Changing a nanobody against a DUF721 domain-containing protein

The surface that this nanobody covers is almost entirely helical, a patch of aliphatic side chains and tryptophans mixed with polar and charged groups. It belongs to a DUF721 domain-containing protein from a Rhodothermaceae bacterium. All structures and binding outcomes described here come from prediction, and none has been measured.

Target sequence: MNSQRQGAPQVLGDLMDTAIDDLGVRAGVDQSRAIEVWHDIAGPIIARVTERVWVRRGKMYVELNSGTWRQELHMHRIQWRDRLNEKLGKRIINEIVFR

Starting nanobody: QVQLQESGGGLVQAGGSLRLSCAASGYTVSSYIMGWYRQAPGKEREFVAAILTSGSTDYADSVKGRFTISRDNAKNTVYLQMNSLKPEDTAVYYCAALDLGRGVDAYWGQGTQVTVSS

In silico complex, binder last:
Amino acid sequence: MNSQRQGAPQVLGDLMDTAIDDLGVRAGVDQSRAIEVWHDIAGPIIARVTERVWVRRGKMYVELNSGTWRQELHMHRIQWRDRLNEKLGKRIINEIVFR
Amino acid sequence: QVQLQESGGGLVQAGGSLRLSCAASGYTVSSYIMGWYRQAPGKEREFVAAILTSGSTDYADSVKGRFTISRDNAKNTVYLQMNSLKPEDTAVYYCAALDLGRGVDAYWGQGTQVTVSS
Repeated sequence: MNSQRQGAPQVLGDLMDTAIDDLGVRAGVDQSRAIEVWHDIAGPIIARVTERVWVRRGKMYVELNSGTWRQELHMHRIQWRDRLNEKLGKRIINEIVFR
Repeated sequence: QVQLQESGGGLVQAGGSLRLSCAASGYTVSSYIMGWYRQAPGKEREFVAAILTSGSTDYADSVKGRFTISRDNAKNTVYLQMNSLKPEDTAVYYCAALDLGRGVDAYWGQGTQVTVSS
């Protein structure tokens, strides 16, 4: 009954808990800073097409009102993430999702 | 270092046309989001037009149908064709490049004056 035959699902769960713990170190305190830094580096050209920005579990979501801009920013999503974390001084965001 | 040089500004009567040019050095214009901004006296700098790396374009509502942004990769130059000019278009026009790479912020030209008389 207390067996670890849940090993595969339990091991995956442990790996996800570890990833959540890493994101949890970033949660709450740094989320508003990340959003402010995003608006700073994105500037007025991207702000004009941005509906809203939020952070959940280390992912930043940027909602855009233009499919053309969505595609453009998605193509560069790694560079945006890395620039964002560079300005933050530590890795807070592990992925940016443009939708 | 990236450098942008605007040209083509001047004085024109309302209803007239001008073409602004932005010559780039130190990078390839097709690799950046290129844009035009303008600033009238006593106002904040405002977005006019952009051309994306894909070649797609975007415009401020106030200039749609009158202005056209384009790119000539062979000359490493971005253009703003301005038709049906209005006195409200009077401003210093700045070319801008948005670098999406690490460690590089937006680059700005020094601006070119456009004056539209009524």

Residues are numbered sequentially along each chain, without an antibody scheme. At the start, binder Ile33, Ala50 and Leu52 surround target Trp69, while Thr53 and Asp58 in CDR2 make polar contacts nearby. Binder Tyr37 and Leu98 meet target Ile45, binder Phe47 meets target Arg48, and Leu100 in CDR3 reaches target His76 and Trp80.

The first design combines T53K and V104W. Thr53 hydrogen-bonds to target Glu72 through its backbone and side chain, and Val104 grazes target Arg83. Predicted affinity is lower, so the starting nanobody remains the current lead. Trp104 lies against target Ile41 and Arg83, while Lys53 leaves Glu72 to bond with target His76. Losing the Glu72 bonds may outweigh the added packing.

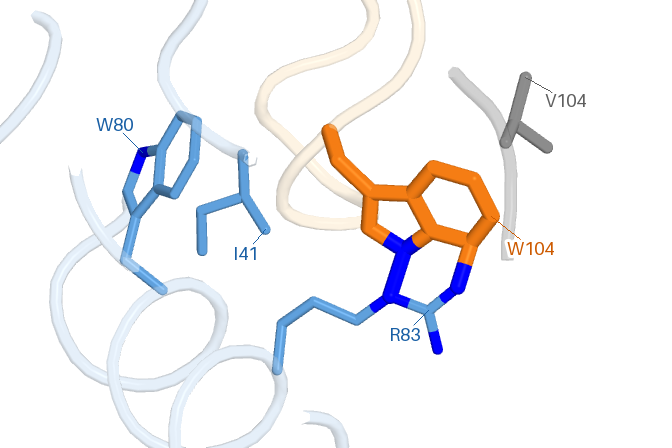
V104W near target Ile41, Trp80 and Arg83, with the old binder laid onto the new pose (old side chain gray, new orange, target blue). Here and below, any dashes link polar atoms that lie close in one sampled model; the text goes by what most predictions agree on, which may be fewer bonds.

G101A adds a methyl group to a CDR3 glycine that skims target Arg83. Predicted affinity is essentially unchanged, and glycine stays. Ala101 only brushes target His76 and Gln79, probably too lightly to matter.

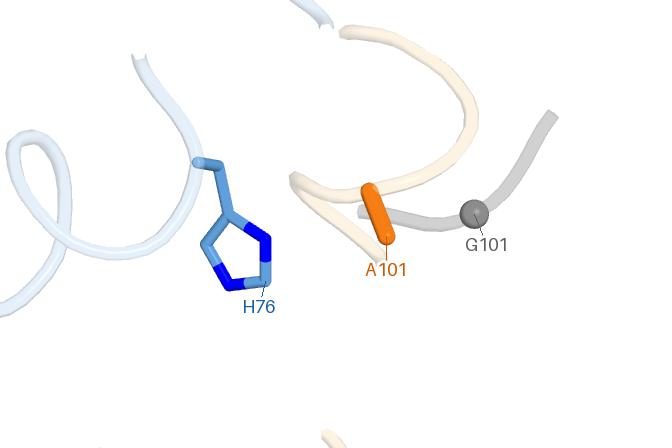
G101A beside target His76, with the old binder overlaid on the new pose.

T28P and A106H alter CDR1 and CDR3 residues that have no consistent target contact. The pair is expected to help, and this design becomes the current lead. His106 reaches the edge of target Ile41, Ala42 and Gly43, while Pro28 stays off the interface. Such faint contacts do not explain the gain or show which change supplies it.

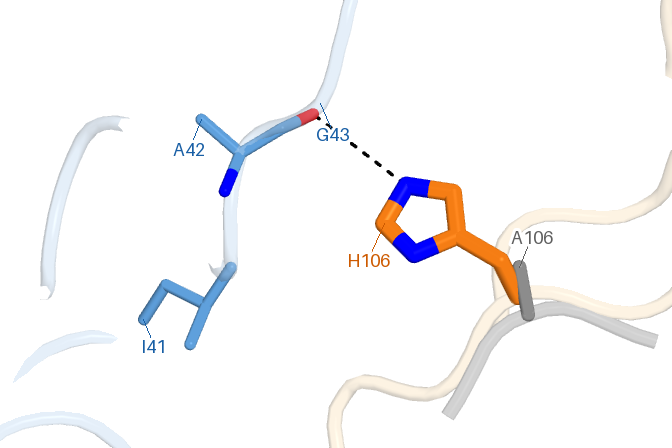
A106H with target Ile41, Ala42 and Gly43.

Next come L52F and L100I. Leu52 rests on target Thr68, Trp69 and Glu72, and Leu100 contacts target His76 and Trp80, with a backbone hydrogen bond to His76. The design is expected to be a weaker binder and is set aside. Phe52 keeps the same neighbours and Ile100 adds target Glu72 and Leu73, but the His76 bond disappears, as does the bond from binder Asp58 to target Trp69. The new shapes may disturb these polar contacts.

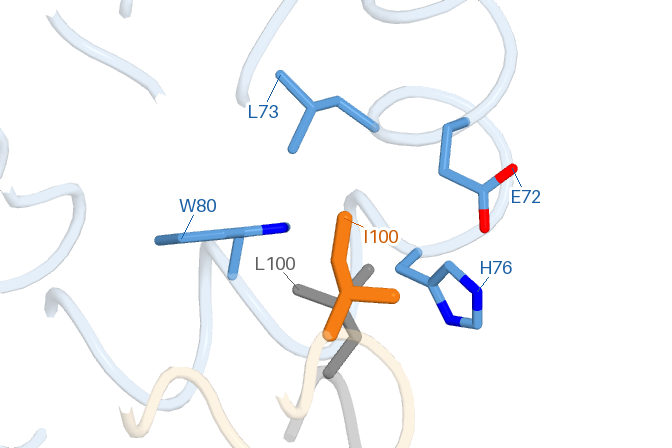
L100I among target Glu72, Leu73, His76 and Trp80.

I33D and G101T replace an isoleucine lying against target Trp69 and Glu72 and a glycine just reaching target Gln79. Predicted affinity is much lower, and neither is kept. Thr101 grazes target His76, while Asp33 puts a negative charge beside Glu72, making repulsion a likely cause.

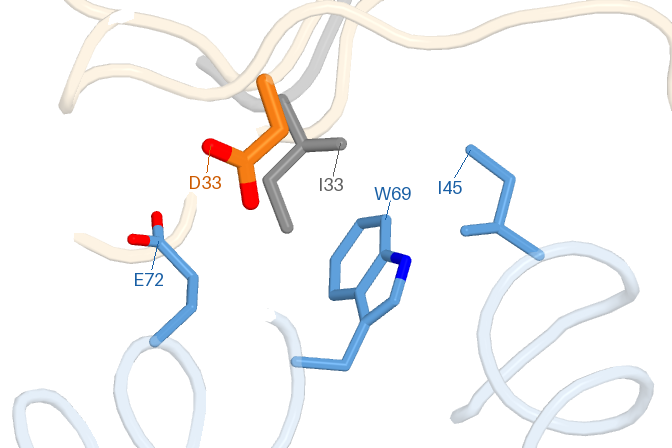
I33D with target Ile45, Trp69 and Glu72.

Y32L changes a CDR1 residue with no regular partner on the target. Predicted affinity is higher, and Leu32 joins the current lead. It makes no steady contact either, so its effect is presumably indirect. Elsewhere, binder Ala50 and Leu98 regain contact with target Trp69 and Ile45 respectively, while binder Phe47 loses Ile45.

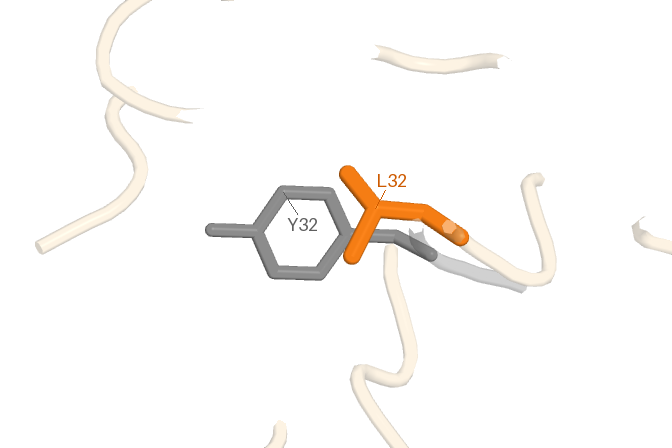
Y32L, with no target residue near enough to draw.

T53R and H106L replace two hydrogen-bonding residues: Thr53 holds target Glu72, and His106 now bonds to the backbone of target Ile41 and Ala42. By the model, this design is far less likely to bind, and it is dropped. No reliable binding arrangement emerges, so blaming the loss of those bonds is conjecture.

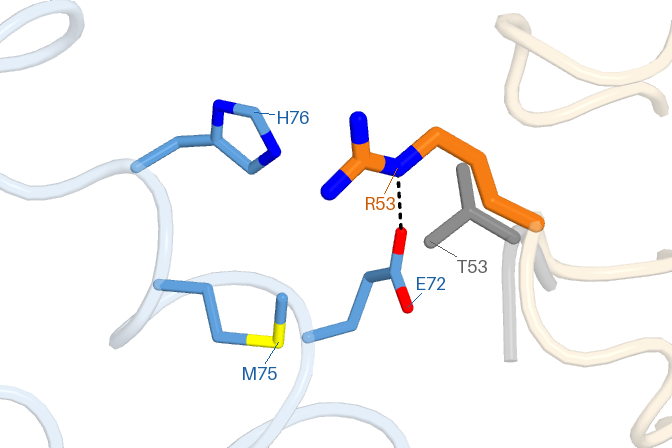
T53R with target Glu72, Met75 and His76.

Another design pairs T53Y with D58E. Thr53 partners target Glu72, while Asp58 forms a salt bridge with target Arg48 and a hydrogen bond with target Trp69. The changes are expected to hurt badly and are discarded. Glu58 keeps both interactions and adds a bond to target Ser66. Tyr53 leans on target His76 and retains only the backbone bond to Glu72, so the missing side-chain bond may contribute.

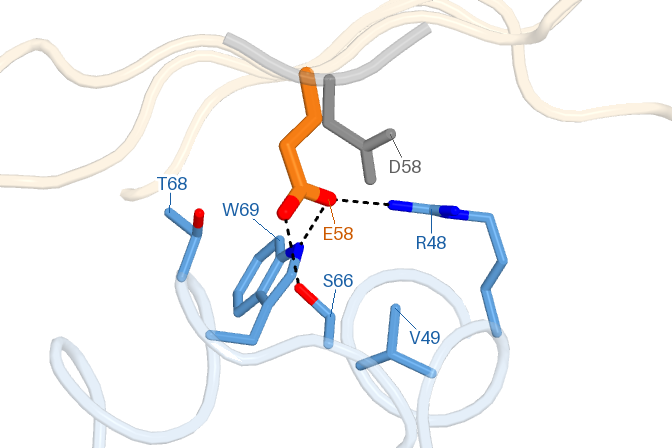
D58E among target Arg48, Val49, Ser66, Thr68 and Trp69.

S56D puts a charge where binder Ser56 touches target Thr68. Predicted affinity holds about level, and the current lead stands. Asp56 makes the same contact, apparently finding no partner for its charge.

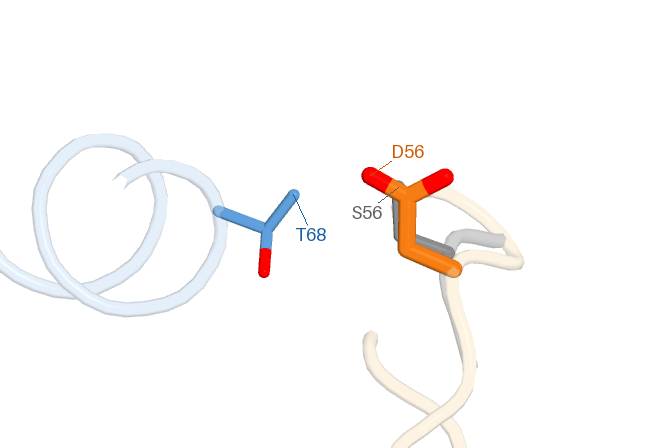
S56D beside target Thr68.

T53S and V104E trim the threonine at target Glu72 and replace a valine now nestled against target Trp80 and Arg83. A much weaker binder is expected, so both are left behind. Ser53 keeps the hydrogen bonds but loses the packing, and Glu104 trades its packing for a salt bridge with Arg83. Polar bonds seem not to make up for the lost close fit.

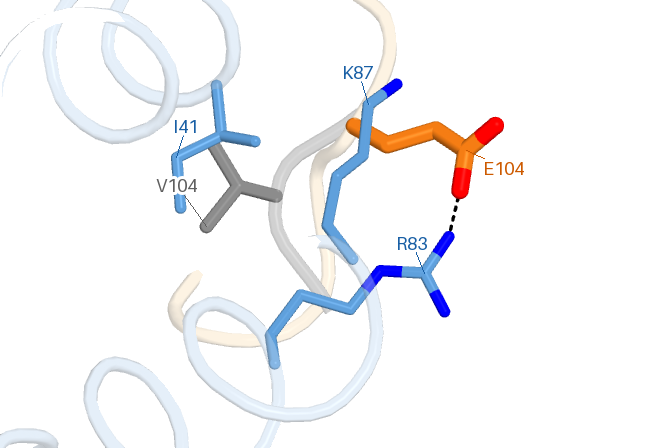
V104E near target Ile41, Arg83 and Lys87, with the old binder overlaid on the new pose.

L52S and D58Y alter the leucine covering target Thr68, Trp69 and Glu72 and the aspartate bonded to target Arg48 and Trp69. Binding is far less likely by the model, and the design is not kept. The nanobody cannot be placed with confidence, plausibly because packing and polar contacts around Trp69 are removed together.

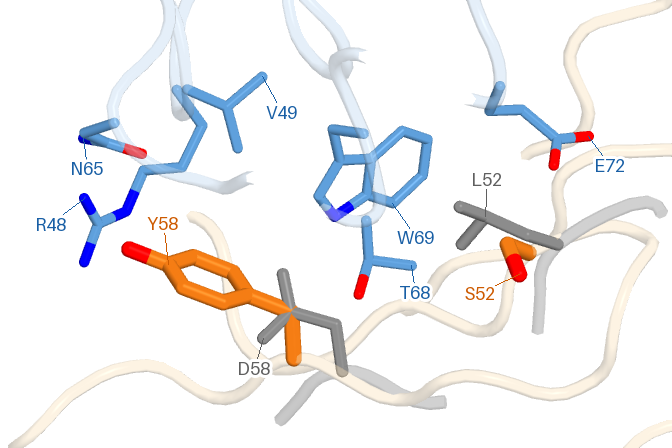
D58Y and L52S with target Arg48, Thr68, Trp69 and Glu72.

L100Q puts an amide in place of the leucine against target His76 and Trp80. This is expected to be a stronger binder, and it becomes the current lead. Gln100 preserves that packing and hydrogen-bonds to target Glu72, His76 and Trp80, while binder Gly103 gains a backbone bond to target Arg83. Glutamine probably suits the site because it satisfies polar groups that a leucine side chain can only cover.

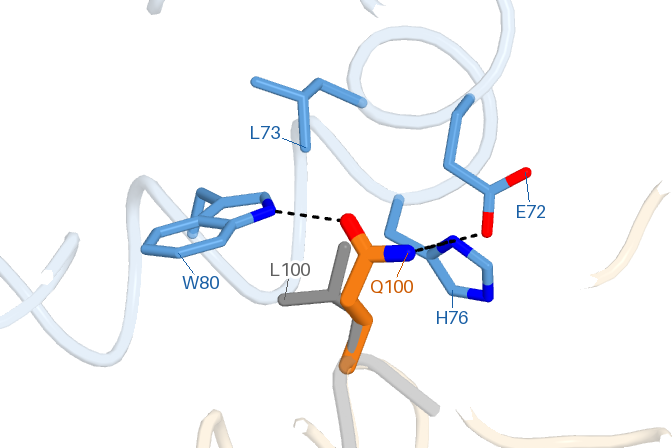
L100Q among target Glu72, Leu73, His76 and Trp80.

L52F is now paired with D105N. Leu52 still covers target Thr68, Trp69 and Glu72, and Asp105 grazes target Arg83. Predicted affinity is far lower, leaving the current lead in place. Asn105 has no lasting contact, and Phe52 keeps its neighbours, but binder Thr53 loses its backbone bond to Glu72. The larger ring may displace CDR2.

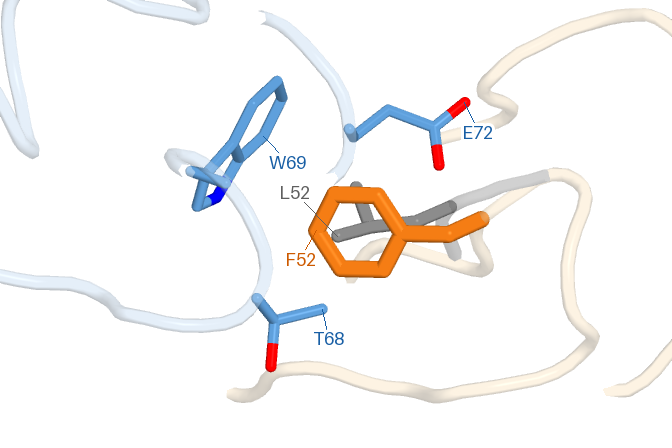
L52F with target Thr68, Trp69 and Glu72.

I33A and V104W shrink the side chain against target Trp69 and Glu72 and enlarge the one against target Trp80 and Arg83. Together they are expected to hurt greatly, and neither carries forward. Ala33 scarcely reaches its partners. Trp104 keeps its own, but the bonds from binder Gly103 to target Arg83 and binder His106 to target Ile41 vanish. A gap at one site and crowding at the other could both contribute.

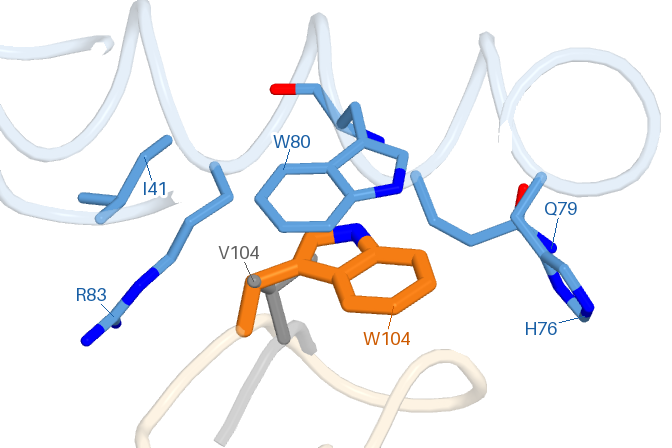
V104W with target Ile41, His76, Gln79, Trp80 and Arg83.

L52F next accompanies L98I, changing the leucine over target Trp69 and a CDR3 leucine that contacts target Ile46 and Trp80. Predicted affinity is lower, and both leucines stay. Ile98 meets target Ile45, Ile46 and Trp69, Phe52 gains no partner, and binder Asp58 loses its bond to Trp69. Every design with Phe52 loses a CDR2 hydrogen bond, which suggests crowding, although the change is never tested alone.

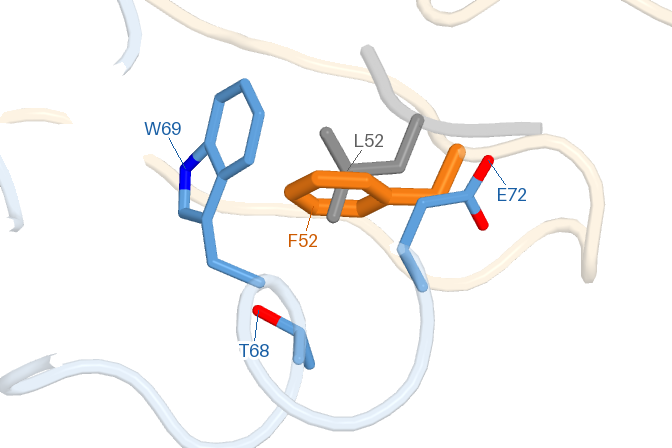
L52F beside target Thr68, Trp69 and Glu72.

A50L and D105R enlarge an alanine touching target Trp69 and reverse a charge at the fringe of target Arg83. Predicted affinity is higher, and both enter the current lead. Leu50 spans target Ile45 and Trp69, whereas Arg105 brings a positive charge close to Arg83. Better hydrophobic filling may outweigh that repulsion, but the two effects are not separated.

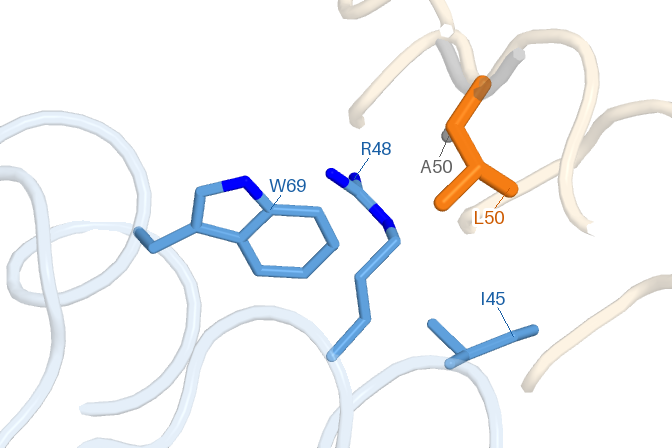
A50L with target Ile45, Arg48 and Trp69.

I33F and D58V replace the isoleucine against target Trp69 and Glu72 and the aspartate linking target Arg48 and Trp69. The result is expected to be a far weaker binder and is set aside. Phe33 adds target Leu73, but Val58 can form neither the salt bridge nor the hydrogen bond, and binder Thr53 loses part of its hold on Glu72. These losses probably dominate.

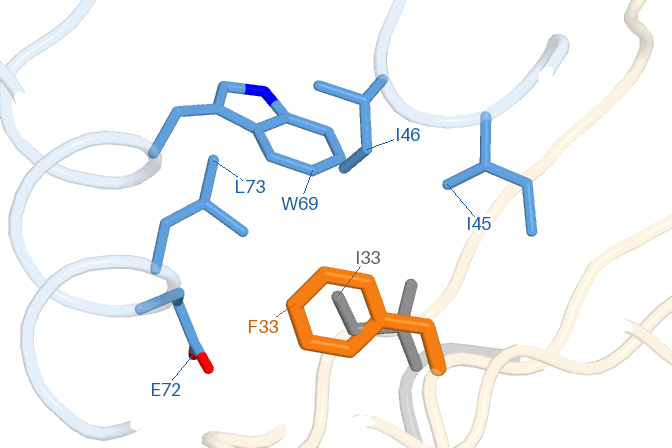
I33F among target Ile45, Ile46, Trp69, Glu72 and Leu73.

The best design overall carries T28P, Y32L, A50L, L100Q, D105R and A106H. Its predicted affinity is much higher than that of the starting nanobody, and its interface is modelled with confidence.

Final nanobody: QVQLQESGGGLVQAGGSLRLSCAASGYPVSSLIMGWYRQAPGKEREFVALILTSGSTDYADSVKGRFTISRDNAKNTVYLQMNSLKPEDTAVYYCAALDQGRGVRHYWGQGTQVTVSS

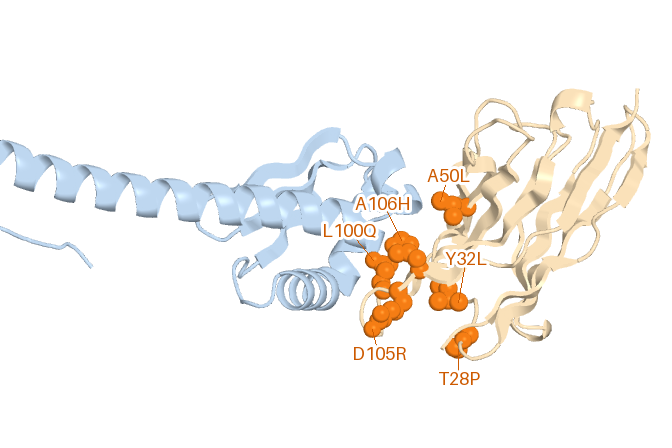
The final complex, with the target pale blue, the binder pale orange and the side chains that differ from the start as orange spheres.

Against this target, the predictions favor medium-sized aliphatic side chains around Trp69, supplied by binder Ile33, Leu50 and Leu52. Beside them they favor short polar residues, with binder Thr53 holding target Glu72 and binder Asp58 holding target Arg48 and Trp69. In CDR3, they favor Leu98 and Val104 against target Trp80, a glutamine at position 100 that both packs and hydrogen-bonds, and His106 at the backbone of target Ile41 and Ala42. Away from the interface, leucine is preferred to tyrosine at binder position 32.

The predictions argue against a negative charge or a very different size at binder position 33, an aromatic ring or serine at 52, tryptophan or glutamate at 104, and the tested replacements of Thr53 and Asp58. These cautions all come from paired changes, so they are less certain for any one residue. The favored designs add packing or hydrogen bonds while keeping the polar contacts of CDR2 intact.